The target is an ArpU family phage transcriptional regulator from Limosilactobacillus.

Target sequence: MDNLEQLTIFGNTLNIDKTIKKVRHFFEVDYPVAKRRAHRDVTGLSSPVISGMPKGTPIGNATEERLINRAYCRQVVAATPKAIDECSKWSRKLLKWLYLNGEDDTYCINNIPYSERWYYKQLKPTAFIEFAEIYPVEELLVFEKVQ

Starting minibinder sequence: DEELERRARRVARQAKYMLVAYKRKGAAASTPEEQRQIEQAARRAEQAIRELERALRRRAGRPDDAMTQFLQRVLRRLRRLLPQLRQALRELAQ

Every structure and every effect on binding described here is predicted by computation, and none is measured.

## Round 1: K16N

The substitution K16N, in helix 1 of the binder, sharply lowers predicted affinity relative to the starting design, which serves as the reference. The lysine lies against target E133 and L141 and forms a salt bridge with E139. Asparagine has neither its reach nor its charge, but the variant cannot be placed on the target with confidence, so the drop cannot be traced to a particular contact. The reference keeps K16.

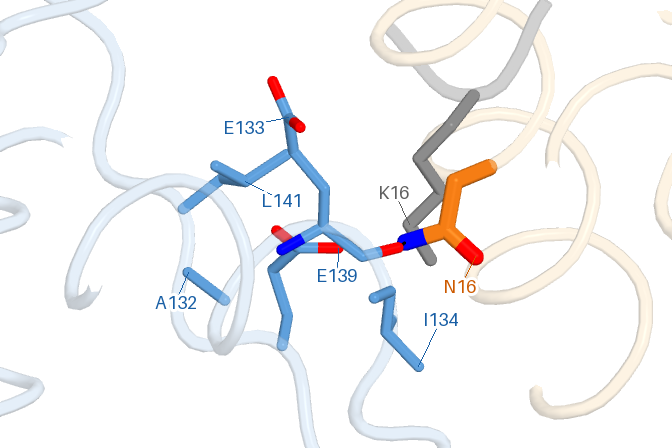
K16N, with the old side chain in gray, the new one in orange, and target residues including E133, E139 and L141 in blue. The close-ups each come from a single predicted structure, whose polar contacts are dashed; a bond that most other predictions lack is treated as absent in the text.

## Round 2: R76V

In helix 3, R76V leaves predicted binding essentially unchanged. Arginine and valine alike only graze target E86, which suggests that this position contributes little to the interface. Binder R73 picks up a contact with E86 to no evident benefit, and the substitution is not carried forward.

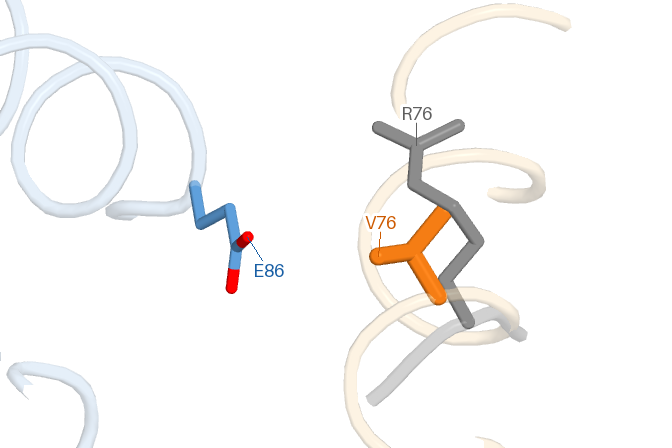
R76V beside target E86.

## Round 3: M18I

The helix 1 variant M18I outperforms the reference in silico. Methionine touches only target F10, whereas isoleucine meets both I9 and F10. Its branched, less flexible side chain plausibly fits this hydrophobic pair more closely, although a new contact between binder F70 and target K89 may also contribute. The M18I design becomes the reference.

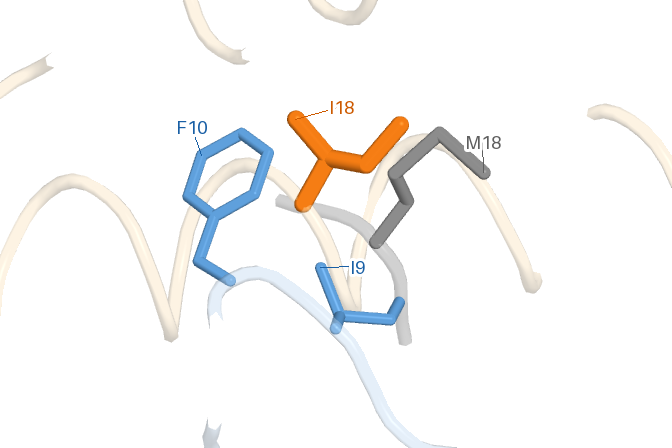
M18I with target I9 and F10.

## Round 4: R9S

R9S, early in helix 1, is computed to be unfavorable. The arginine rests against target S88, while the much shorter serine makes no lasting contact with the target. Helix 3 is affected too: binder F70 leaves target K89, and binder R73 loses its packing and salt bridge with target D85. The long side chain may therefore help to seat more than its own helix, and R9 stays.

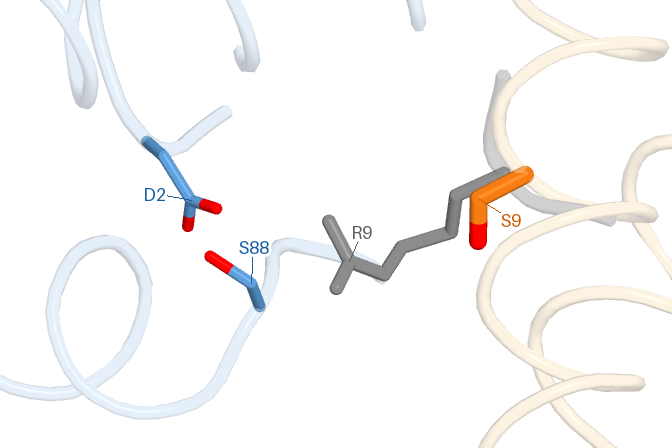
R9S near target D2 and S88.

## Round 5: R13M

Predicted affinity falls with R13M, one turn further along helix 1. Methionine preserves the arginine's packing against target E133 but, being neutral, cannot preserve the salt bridge, which points to the charge as the useful feature. Elsewhere, binder R9 gains a salt bridge with target E130 and binder F70 loses touch with target K89. The reference is unchanged.

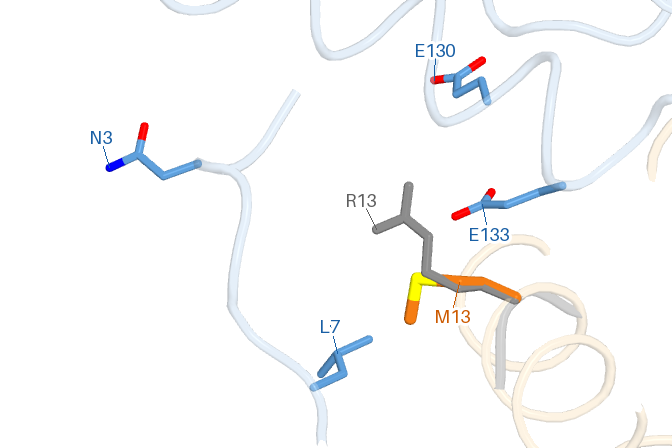
R13M among target N3, L7, E130 and E133.

## Round 6: K16I

Placing isoleucine at binder position 16, K16I, is expected to hurt binding. The new side chain still meets target E133 but gives up the contact with L141 and the salt bridge with E139, and binder Y17 loses a contact with target I9. On this reference, a short nonpolar group appears to be a poor stand-in for lysine between acidic residues. The substitution is dropped.

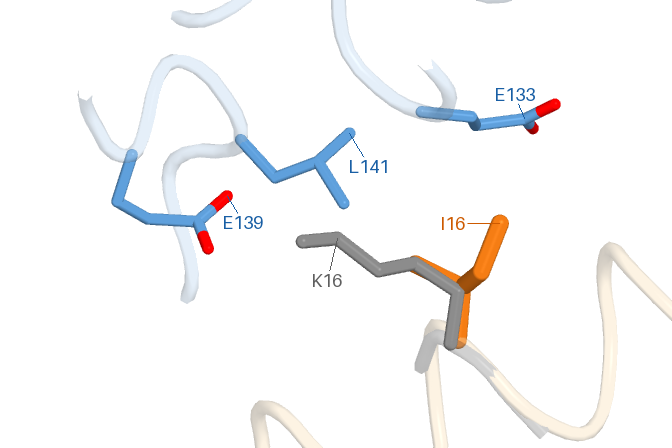
K16I with target E133, E139 and L141.

## Round 7: R9Y

With R9Y, the binder underperforms the reference in silico. Unlike serine, tyrosine does find a partner, lying against target E130 and hydrogen bonding to it. The contact with target S88 disappears, however, and binder R73 again loses its packing with target D85. Bulk and a new hydrogen bond do not seem to make up for the arginine, which is retained.

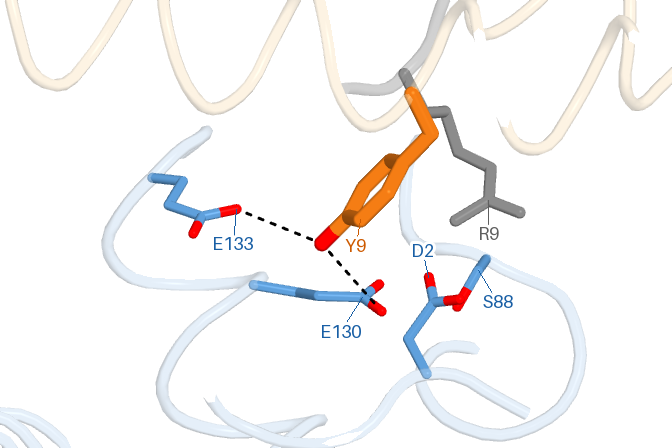
R9Y alongside target S88, E130 and E133.

## Round 8: R24K

The conservative exchange R24K, toward the end of helix 1, is computed to be about neutral. Lysine reproduces both the packing against target F143 and the hydrogen bond to its backbone, and it also touches target N12. The two long, basic side chains look interchangeable here, and the reference stays as it is.

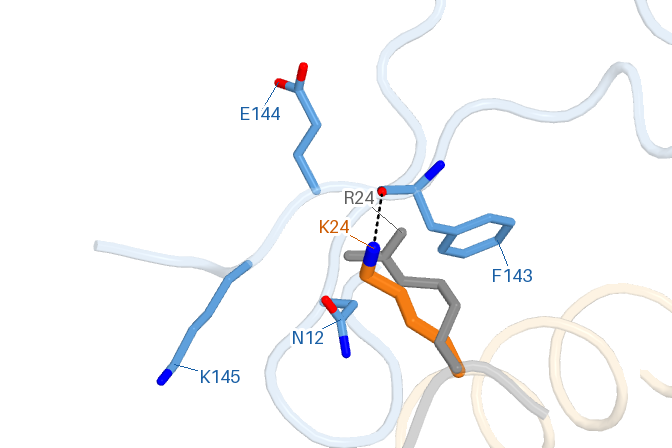
R24K with target N12, F143, E144 and K145.

## Round 9: R9N

Predicted binding is reduced by R9N. Like serine, asparagine lets go of target S88 without settling against anything else, and this time binder Y17 also loses its contact with target I9. An amide can donate hydrogen bonds, as arginine does, but it is uncharged and probably too short to be useful from this point on the helix. The variant is set aside.

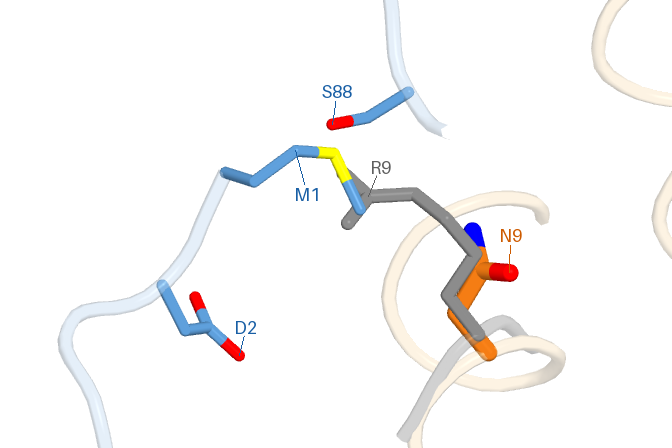
R9N near target M1, D2 and S88.

## Round 10: V20L

Enlarging a hydrophobic residue of helix 1 through V20L lowers predicted affinity. Leucine keeps the valine's contacts with target E139 and F143 and adds L141. Its neighbors lose ground, however, as binder Y17 parts from target L14 and binder I18 from target F10. A likely reading is that the longer side chain disturbs the fit of the surrounding helix face. V20 remains in the reference.

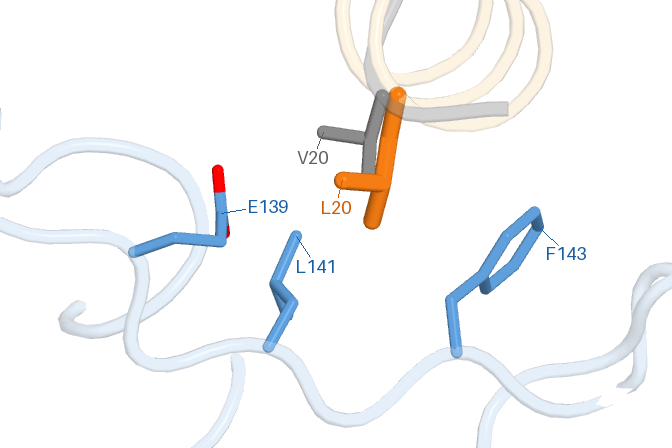
V20L against target E139, L141 and F143.

## Round 11: R13Y

R13Y is computed to be strongly unfavorable. The tyrosine touches target L7, I9, L14, E133 and L141 and hydrogen bonds to E133, but it does so with the binder in a different pose, and the salt bridge with E133 is gone. Extensive contacts at one residue say little about a complex that has rearranged. Together with R13M, the result suggests that this position is best served by a charged partner for E133, and arginine is kept.

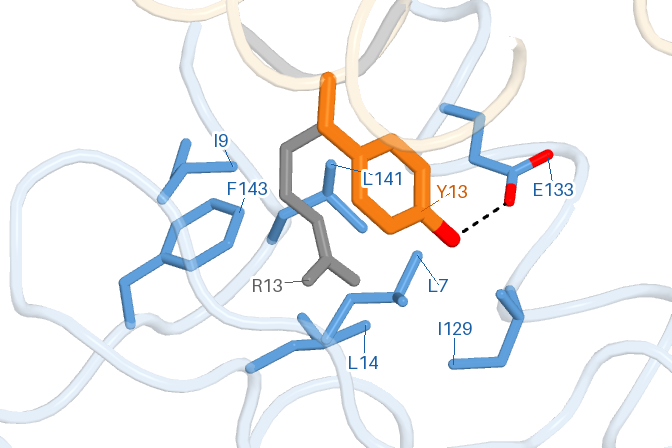
R13Y, with the old binder superimposed on the new pose, among target residues including L7, I9, L14, E133 and L141.

## Round 12: A21V

Predicted affinity rises markedly with A21V in helix 1. Alanine already touches target I9 and F10, and valine holds on to both while extending to N12 and F143. The added methyl groups appear to fill a largely hydrophobic space that alanine leaves open, and, in contrast to V20L, no neighboring contact is lost. The reference is now M18I/A21V.

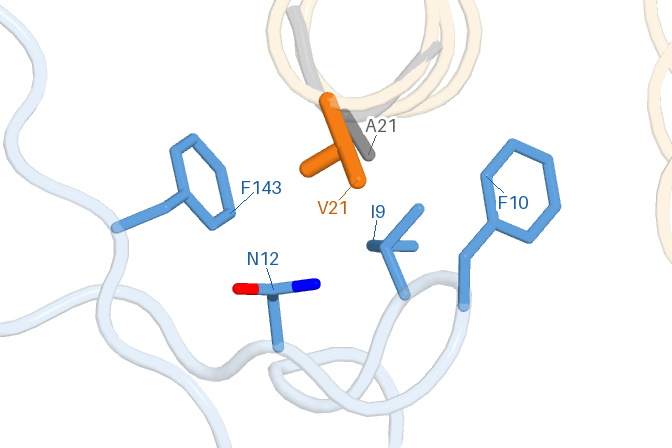
A21V among target I9, F10, N12 and F143.

## Round 13: Y17F

Removing a hydroxyl group from helix 1 with Y17F reduces predicted binding. The phenylalanine ring lies against the same target residues as the tyrosine, namely I9, L14, E133, L141 and F143, but cannot hydrogen bond to E133. That bond is thus the most likely source of the difference, and a new one between binder R24 and target N12 does not offset its loss. The reference retains Y17.

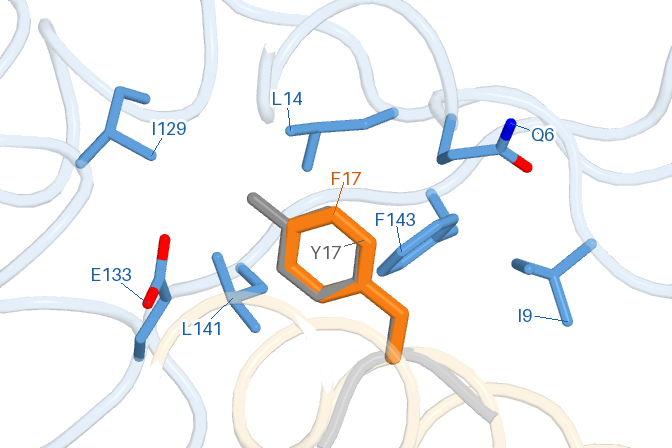
Y17F with target residues including I9, L14, E133, L141 and F143.

## Round 14: R9M

The R9M variant underperforms in silico. In the current reference, the arginine touches target S88 and donates a hydrogen bond to the backbone of target E86. Methionine is long and flexible but has no side-chain donor, and it forms no stable contact. Binder R73 also loses its packing with target R92. Since serine, tyrosine and asparagine fall short as well, the position seems to depend on arginine's combination of reach and a charged, hydrogen-bonding tip. R9 is again kept.

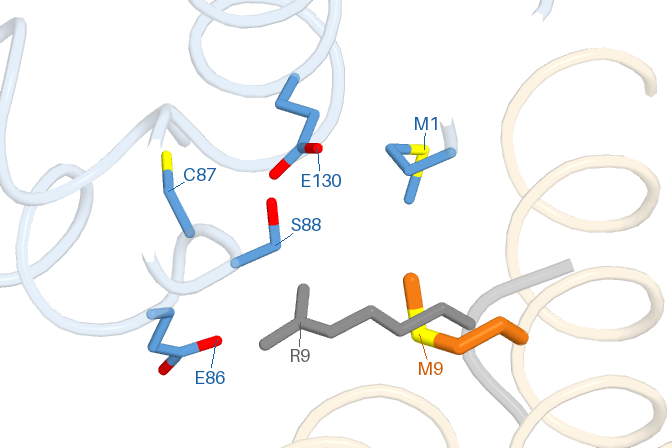
R9M near target E86, C87, S88 and E130.

## Round 15: F70E

In helix 3, F70E improves predicted binding. The phenylalanine leans on target K89, whereas glutamate forms a salt bridge with target R92. An acidic side chain plausibly suits this basic stretch better than an aromatic ring, especially with binder R73 also near R92. Binder R9 now comes close to the like charge of R92 too, but any repulsion is not enough to cancel the predicted gain. M18I/A21V/F70E becomes the reference.

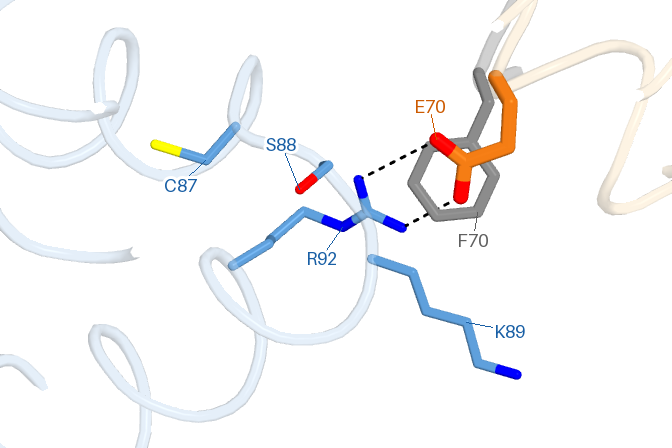
F70E beside target C87, S88, K89 and R92.

## Round 16: K16T

Against this reference, K16T leaves predicted affinity about where it is. Threonine keeps the contact with target E133 and loses both L141 and the salt bridge with E139. These are the same local losses seen with the unfavorable K16I, so they do not explain the different outcomes. The substitutions adopted since then may make the lysine less important, but threonine is not tested without them. The salt bridge is evidently not always essential, although K16 stays in the reference.

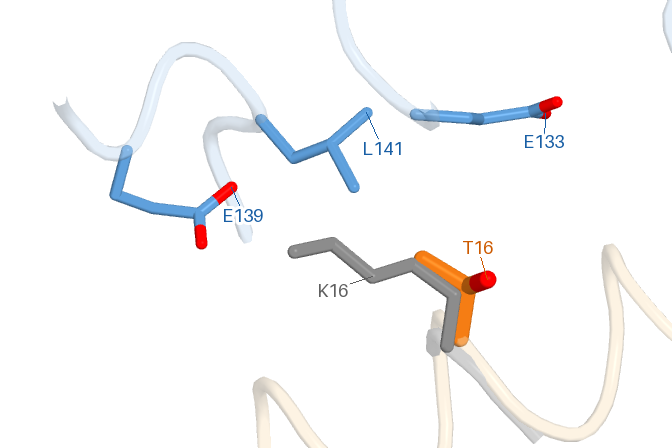
K16T with target E133, E139 and L141.

## Round 17: R77N

R77N, in helix 3, is expected neither to help nor to hurt appreciably. The arginine pairs with target E133 and lies against I134, while asparagine has no persistent partner. Binder R80 also loses its salt bridge with target E86, and binder R73 gains a contact with that glutamate. The contacts do not show why these losses cost so little. The substitution is not adopted.

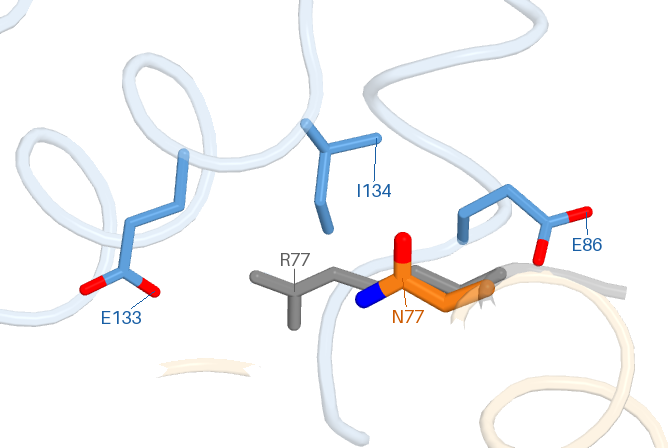
R77N near target E86, E133 and I134.

## Round 18: R24E

Reversing a charge in helix 1 with R24E leaves predicted binding effectively unchanged. The arginine's hydrogen bond to the backbone of target F143 disappears, and glutamate only brushes that residue. Taken with R24K, this suggests that neither the bond nor the sign of the charge matters much here. The reference keeps R24.

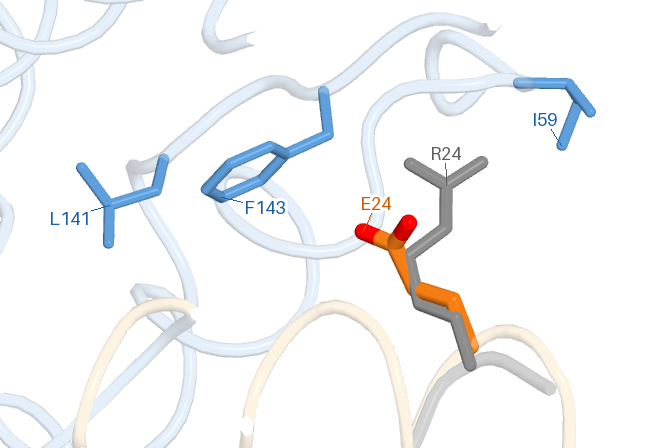
R24E with target I59, L141 and F143.

## The resulting design and the target's preferences

The best design of the series is M18I/A21V/F70E, which outperforms the starting design in silico by a large margin and has a confidently predicted interface.

Final minibinder sequence: DEELERRARRVARQAKYILVVYKRKGAAASTPEEQRQIEQAARRAEQAIRELERALRRRAGRPDDAMTQELQRVLRRLRRLLPQLRQALRELAQ

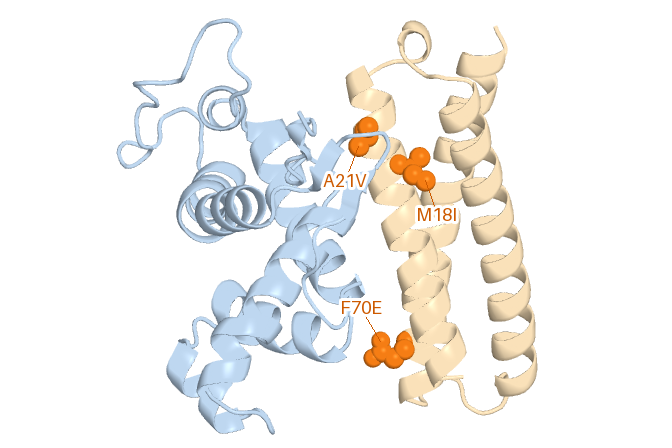
The whole final complex, with the target in pale blue, the binder in pale orange, and the side chains that differ from the start as orange spheres.

The predictions favor a binder whose first helix presents compact, branched hydrophobic side chains to the target surface around I9, F10, L141 and F143. Valine at binder position 21 brings the largest computed gain, isoleucine is preferred to methionine at 18, and valine is preferred to leucine at 20, where extra length appears to cost neighboring contacts. Position 17 favors tyrosine, whose ring covers the hydrophobic surface while its hydroxyl bonds to target E133.

Around this core, the predictions favor specific polar partners: arginine at binder position 13 for target E133, arginine at 9 for target S88 and the E86 backbone, and glutamate at 70 for target R92. Lysine at 16, facing target E139, is a sound choice, although threonine is tolerated in the final design. Binder positions 24, 76 and 77 each accept the substitutions tried, so not every modelled hydrogen bond or salt bridge carries weight.

The changes that the predictions disfavor are neutral replacements for binder R9 or R13, especially tyrosine at 13, along with loss of the Y17 hydroxyl, leucine at 20 and, at least on the earlier references, asparagine or isoleucine at 16.